# Reshaping a minibinder against an EthD domain-containing protein

The target is an EthD domain-containing protein from Alphaproteobacteria.

Target sequence: MVRISILYPARAGARFDVDYYINRHVPLALEYLGDAIEGFSVDLGSQRPHWPEPAFLAMAHYLCESLEAFEVAYRPHAQALQGDVTNYTDIEPRYQISDVAFQTS

Starting binder sequence: MPNLSPEEIVDLMIEAYAEGASSGELFKAAEQLREAAKEQGLSKSEIHDLFVERNKDNPEALTSPFGFAILIGFGSDADQ

Computed backbone of the complex, before any changes:
């Protein structure tokens, strides 16, 4: 299995509209990608007393059977999903494709 | 951008990215690149190598929305 990660690096003064992202963008992405997604998560950078600021304000992770499964599902909707990014953030996202080497339930 | 070669489209995308083009604009340009590549019979691998070569001095492009647009624009459809 592979994981496709979308990482939003923390930046002073960055705009990240959490409500839009969670309530508009994420549901749209999950609707479009459909059965290609075996799992999905969003993590928000946690600000904690006496601990360093998070390196990333947000991270999204798509779990898929293969990179091909993700690509086939994503490509027809890529322009719409990528065009929506400016509606919730001015952060330039970073992307990583990973092989899942180990995972618990 | 009728009659542009894949090389010319990649160079225009690099310039647009450097000037702050949005992810949506880069993905639209990647669709044009895919159509031009199909017309010239270029494979996904050949376009990937072109992208890497043209960005050898800017390795951060590979993990940017620009790099992602190239990867997704030329997924399995281009090779199947």

All structures and binding outcomes here are computed predictions, and none comes from an assay.

## 1. T63E and S64W

The first design replaces binder T63, in helix 4, and the adjoining loop residue S64. The starting binder has no reliable pose on the target, so neither has known partners.

Predicted affinity diminishes versus the start. The pose remains uncertain, leaving no contacts to explain the decline. The starting binder stays the best design so far.

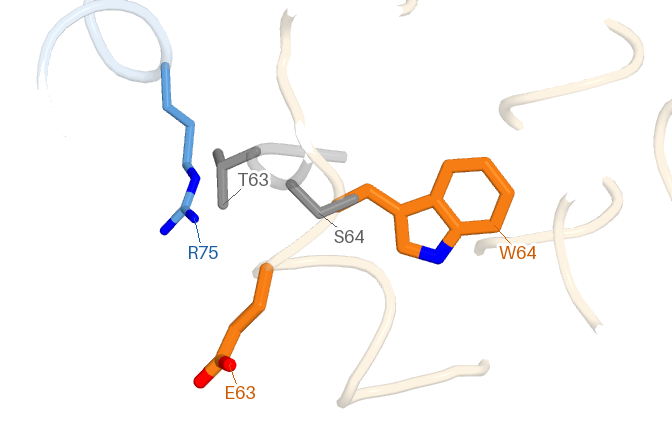
T63E and S64W near target R75, with the old binder laid onto the new pose, old side chains gray, new ones orange and target residues blue. Dashes in these pictures mark polar contacts in a single prediction; the text follows the consensus of the predictions, so the two can differ.

## 2. G75A and S76G

These replacements fall in the loop after binder helix 5, where neither old residue has dependable contacts.

With both, the complex is predicted to form far more readily, and they carry forward. A defined pose emerges: binder A75 rests against target E71 and R75 and hydrogen-bonds to R75 through its backbone, while binder G76 grazes target V72. Alanine's methyl group may anchor the loop while glycine lets it turn, though their contributions are not separated.

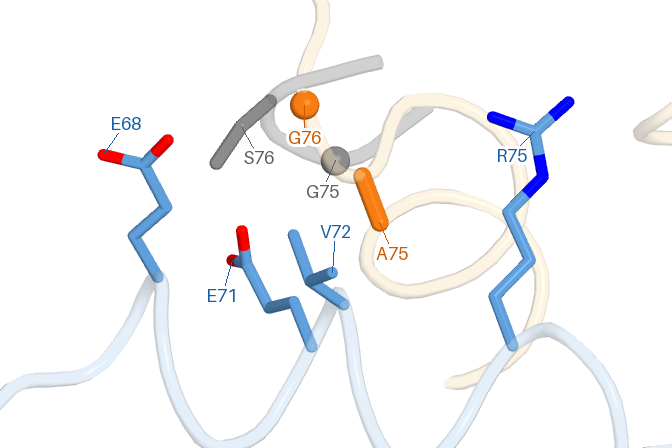
G75A and S76G beside target E68, E71, V72 and R75.

## 3. S23Y, T63F, F68L and I72D

Binder S23, in helix 2, touches and hydrogen-bonds to target Q82, and T63 makes a backbone-to-backbone hydrogen bond with target Y95. In helix 5, F68 nestles against target F70, Y74, Q82 and Y95, and I72 against target E71, Y74 and R75.

Predicted binding after these replacements is sharply reduced, and they are dropped. No reliable pose survives. Leucine may underfill the aromatic patch, and aspartate puts a charge near target E71 where a hydrophobic group sat, but no single cause is isolated.

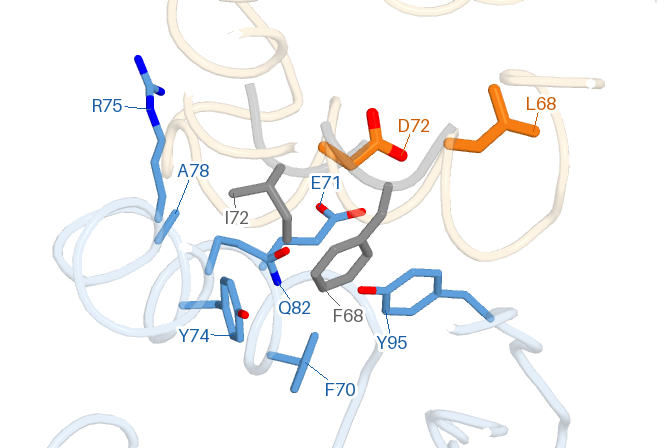
I72D and F68L laid onto the earlier pose, near target F70, Y74, R75 and Y95.

## 4. G24L

Binder G24, in helix 2, only brushes target Q79.

G24L is predicted to be favorable for binding and joins the best design so far. Leucine lies against target Q79 and G83, although binder F68 loses touch with target Q82. Target G83 has no side chain, so leucine probably covers an open stretch of helix surface. It also suits a helix better than glycine does.

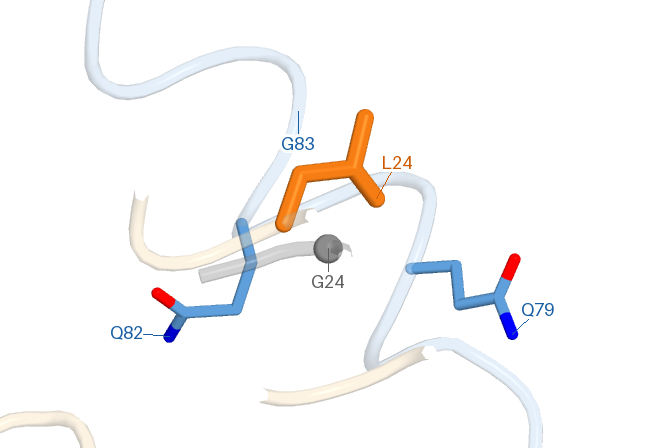
G24L beside target Q79, Q82 and G83.

## 5. L24W, E31M, R34Y and L71N

In binder helix 2, L24 covers target Q79 and G83, E31 skims target R75 and Q79, and R34 leans on target R75 despite their like charges. Binder L71, in helix 5, meets target L67 and E71.

The prediction for this set is a large setback, so it is discarded. The pose becomes uncertain. Tryptophan may be too bulky, or asparagine too polar beside target L67, outweighing any relief from removing the repulsion.

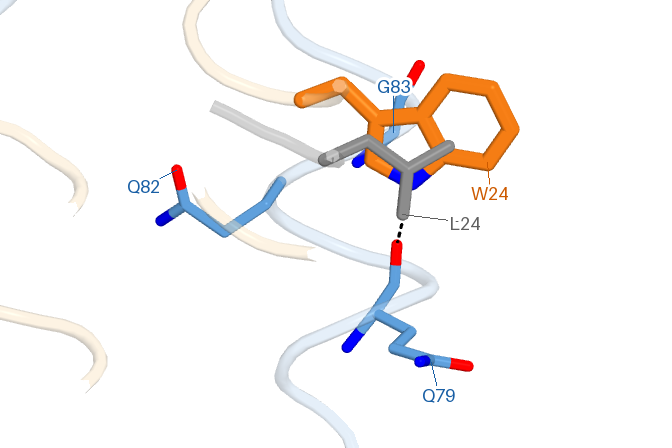
L24W beside target Q79, Q82 and G83.

## 6. E31Q, R34E, F68Y and L71M

Binder E31 and R34 both sit by target R75. Binder F68 contacts target F70, Y74 and Y95, and L71 contacts target L67 and E71.

Taken together, these replacements greatly worsen predicted binding and are set aside. No dependable pose remains, even though glutamate at 34 should complement target R75. Tyrosine's added hydroxyl may fit poorly among the aromatic rings, but the other replacements could equally be responsible.

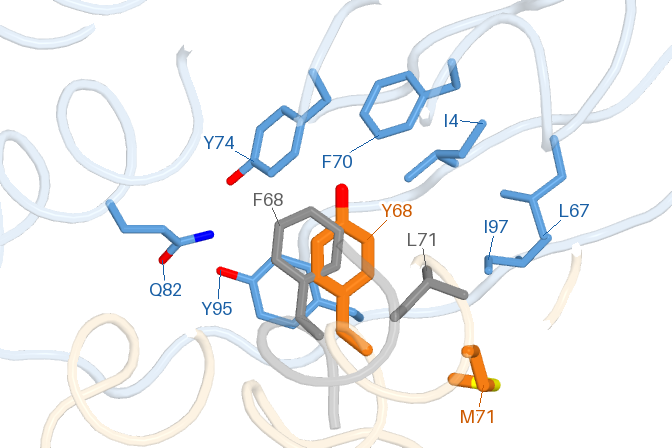
F68Y and L71M among target L67, F70, Y74, Y95 and I97.

## 7. E60Q and P65M

Binder E60, in helix 4, hydrogen-bonds through its backbone to target R94. Binder P65, in helix 5, sits against target E92, P93 and Y95.

Predicted affinity falls far below that of the best design so far, which stands. The binder no longer settles reliably on the target. Methionine may be too long for proline's niche, and glutamine removes a negative charge near target R94.

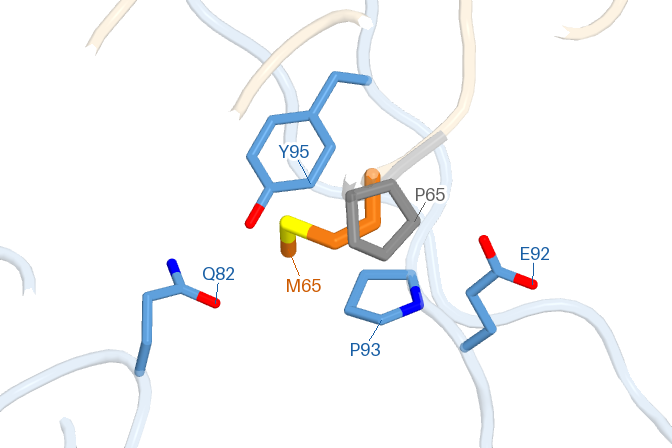
P65M beside target Q82, E92, P93 and Y95.

## 8. N3G, K44R, L50I and T63N

Binder N3, in a loop, and L50, in helix 3, make no steady target contact. Binder K44, also in helix 3, just reaches target E71, and T63 bonds backbone to backbone with target Y95.

If the binder takes these replacements, its complex is expected to form more readily, and all four carry forward. Binder R44 forms a salt bridge with target E71, while N63 keeps the backbone bond and adds a hydrogen bond to target R94. Binder E31 gains a hydrogen bond to target Q79 and L71 reaches target I97, though L24 leaves target G83. Binder G3 and I50 remain without steady contacts, so the new polar links are the likelier explanation.

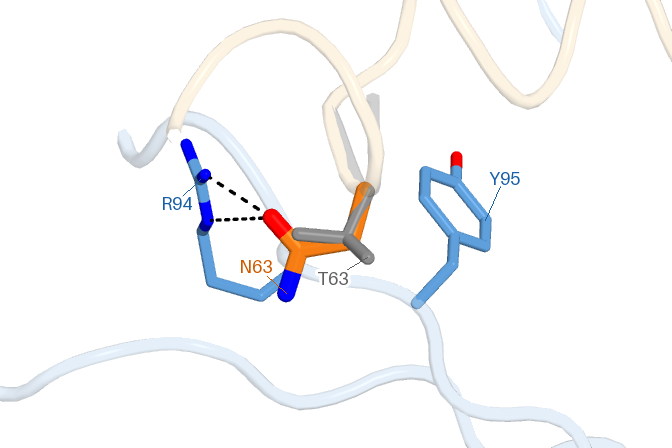
T63N beside target R94 and Y95.

## 9. R34A and P65G

Binder R34 lies against the like-charged target R75, and P65 against target E92, P93 and Y95.

Modelled binding after this pair is much reduced, and neither is kept. The pose is no longer dependable. Glycine may loosen helix 5, and alanine gives up arginine's contact surface along with its repulsion.

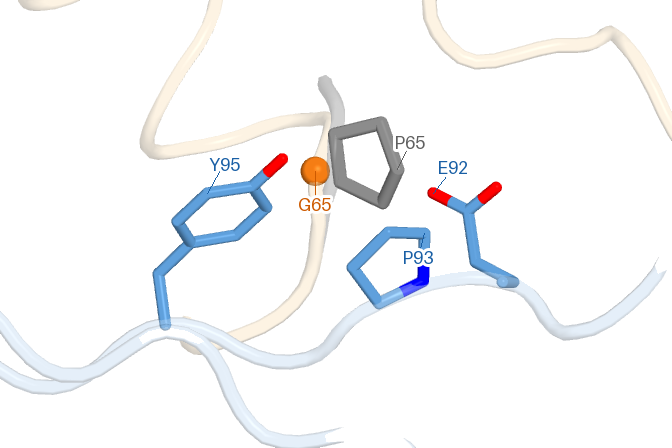
P65G beside target E92, P93 and Y95.

## 10. S64V and A75G

Binder loop residue S64 lightly touches target E92 through Y95. Binder A75 rests on target E71 and R75, with a backbone hydrogen bond to the latter.

The pair is predicted to be strongly unfavorable and is dropped. No convincing pose is left. Losing the methyl group may release the loop, consistent with design 2, although branched valine could also disturb the turn into helix 5.

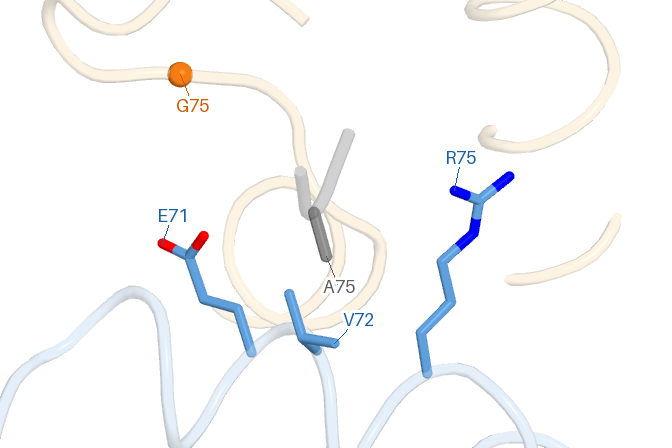
A75G laid onto the earlier pose, beside target E71, V72 and R75.

## 11. L24K and G76P

Binder L24 contacts target Q79, while G76 skims target E71 and V72.

In summary, the pair is a large predicted setback and is not kept. Binder K24 touches target G83, P76 meets target E68 and V72, and D77 gains a salt bridge with target R75. However, binder K28 and E31 lose their links to target Q79, and L71 leaves target I97. Proline may constrain the loop, and lysine may cover the target helix less well than leucine.

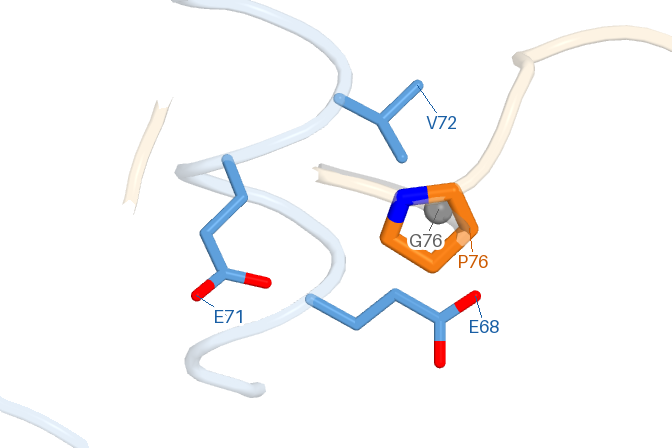
G76P beside target E68, E71 and V72.

## 12. M13L, Y17I, N63T and P65S

In binder helix 1, M13 has no steady target partner, while Y17 touches and hydrogen-bonds to target E92. Binder N63 bonds to target R94 and Y95, and P65 contacts target E92, P93 and Y95.

This combination greatly worsens computed binding and is discarded. The pose turns uncertain. Isoleucine cannot supply tyrosine's hydrogen bond, and threonine probably gives up the link to target R94. Earlier designs hold a pose with T63, so that reversion is unlikely to explain everything.

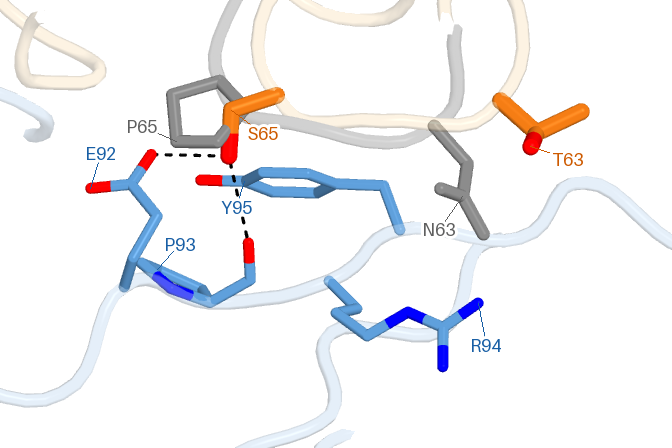
P65S and N63T beside target E92, P93, R94 and Y95.

## 13. S23M and E60A

Binder S23 touches and hydrogen-bonds to target Q82, and the backbone of E60 bonds to target R94.

Predicted affinity diminishes steeply, leaving the best design so far unchanged. Binder M23 touches target Q82 without the hydrogen bond, and A60 keeps its backbone bond. Binder E31 gains a salt bridge with target R75, but it and K28 lose their links to target Q79, and I72 leaves target F70. Methionine's length may displace helix 2, or the lost charge near target R94 may matter.

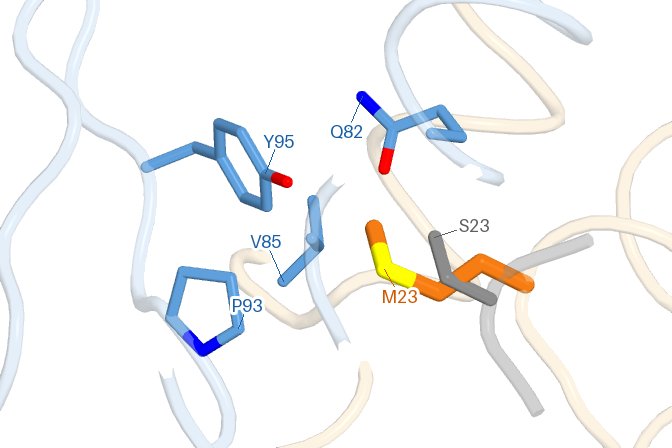
S23M near target Q82, V85, P93 and Y95.

## 14. R44H and A75W

Binder R44 forms a salt bridge with target E71, and A75 fits against target E71 and R75.

With these replacements, the complex is predicted to form far less readily, so both are dropped. No reliable pose remains. Histidine, shorter and mostly neutral, is unlikely to sustain the bridge, and tryptophan probably crowds a space suited to alanine.

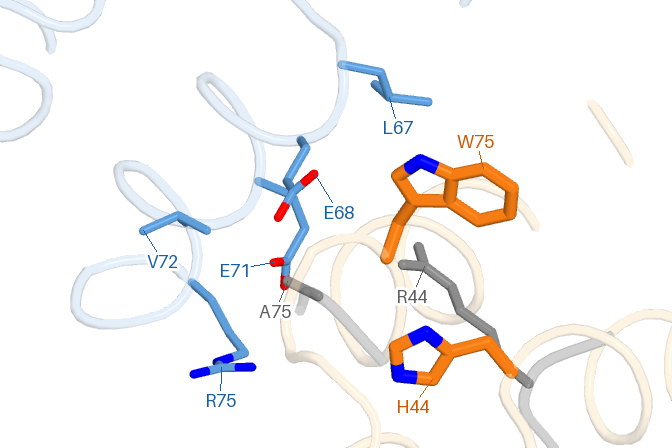
A75W and R44H near target L67, E71, V72 and R75.

## 15. S23P and G73A

Binder S23 hydrogen-bonds to and touches target Q82. Binder G73, in helix 5, makes slight contact with target R75.

Predicted binding after this pair is improved, and both carry forward. Binder P23 fits against target Q82 and V85, and the backbone of A73 bonds to target R75. Binder L24 regains target G83, F27 shifts from target Q82 to Q79, and K28 leaves Q79. Binder E31 trades its bond to target Q79 for a salt bridge with target R75.

The serine hydrogen bond thus appears dispensable. Compact proline may fit where tyrosine and methionine do not, and alanine may steady helix 5.

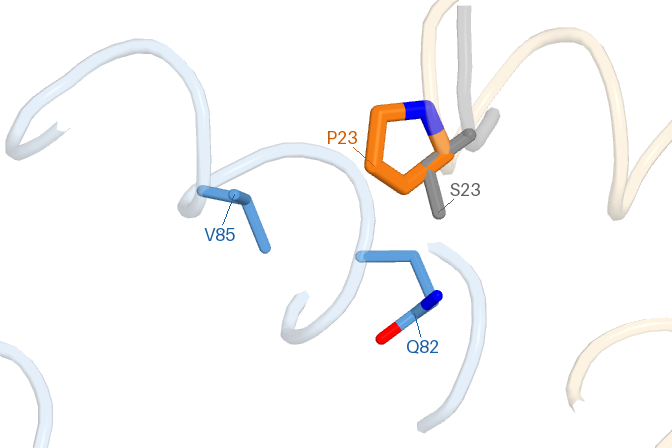
S23P beside target Q82 and V85.

## 16. L71A and A75G

Binder L71 lies against target L67 and E71, and A75 against target E71 and R75.

Trimming both is predicted to be highly unfavorable, and neither replacement is kept. Binder A71 only grazes target E71, while G75 makes just a backbone hydrogen bond to target R75. Binder K28, R34 and I72 gain contacts with target Q79, R75 and E71, respectively, but these apparently cannot repay the lost hydrophobic surface.

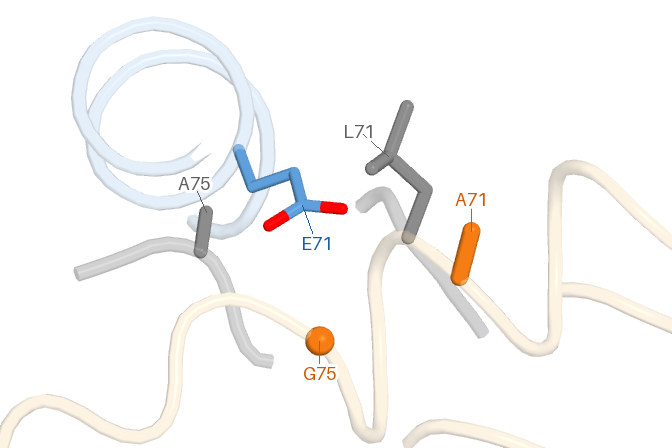
A75G and L71A near target E71, with the old binder laid onto the new pose.

## 17. P65S

Binder P65 sits against target E92, P93 and Y95.

The predicted result is a roughly neutral change, and the best design so far retains proline. Binder S65 hydrogen-bonds to target E92 through both backbone and side chain, and S64 also touches E92, while Y17 loses its hydrogen bond there. The gains and losses seem to balance. This suggests serine was not the main problem in design 12, though the surrounding sequence differs.

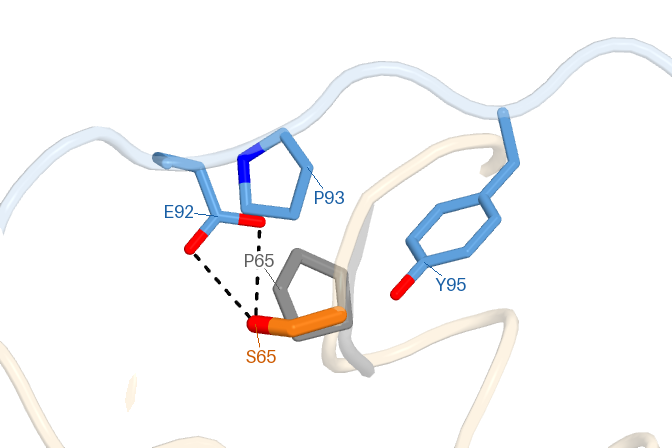
P65S beside target E92, P93 and Y95.

## 18. E31R and A73E

Binder E31 forms a salt bridge with target R75, and the backbone of A73 hydrogen-bonds to that same arginine.

These replacements markedly worsen predicted binding and are dropped. Binder R31 bonds to the backbone of target R75, and E73 touches R75 without a salt bridge. Binder F27, K28 and R34 gain contacts, but Y17 leaves target E92 and P23 leaves target Q82. Placing another positive charge beside target R75 plausibly shifts the binder.

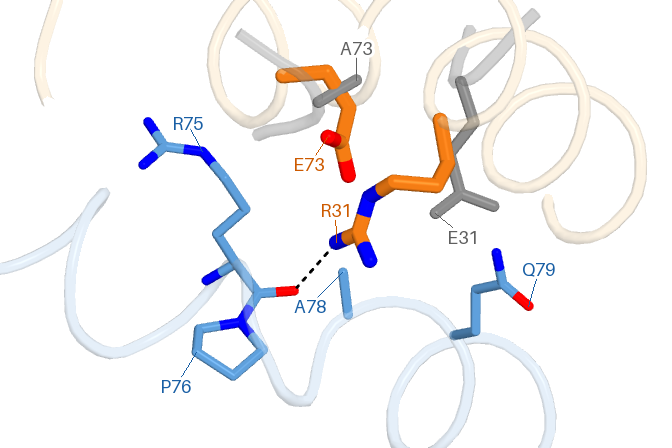
E31R and A73E near target R75, P76, A78 and Q79.

## What this target wants from a binder

Design 15 is the best overall, with a confidently modelled interface and far better predicted binding than the start. It carries N3G, S23P, G24L, K44R, L50I, T63N, G73A, G75A and S76G.

Final binder sequence: MPGLSPEEIVDLMIEAYAEGASPLELFKAAEQLREAAKEQGLSRSEIHDIFVERNKDNPEALNSPFGFAILIAFAGDADQ

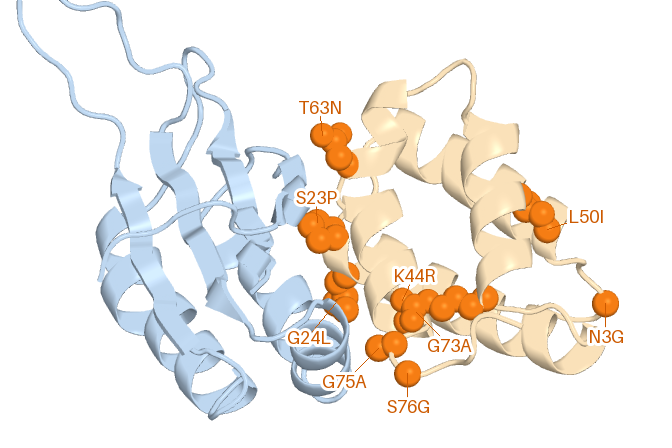
The final complex, with the target pale blue, the binder pale orange and side chains that differ from the start as orange spheres.

The predictions favor hydrophobic coverage of the target's helical face. Binder F68 meets target F70, Y74, Q82 and Y95, flanked by binder L71 at target L67 and binder I72 at target Y74 and R75. From helix 2, compact P23 reaches target V85, L24 covers target G83, and F27 lies along target R75, A78 and Q79. Of these choices, only leucine at 24 is tested alone.

Around this core, the favored design pairs binder R44 with target E71 and binder E31 with target R75, and keeps small residues at binder 73, 75 and 76. At the target's strand and adjoining loop, binder Y17 bonds to E92, binder E60 to R94, and binder N63 to R94 and Y95. Binder position 65 accepts proline or serine.

The predictions disfavor designs with long or bulky residues at binder 23, 65 or 75, glycine at 75, smaller or more polar residues at 68, 71 and 72, or a reversed charge at 31. These warnings all come from combined replacements, so they point to risks without isolating causes.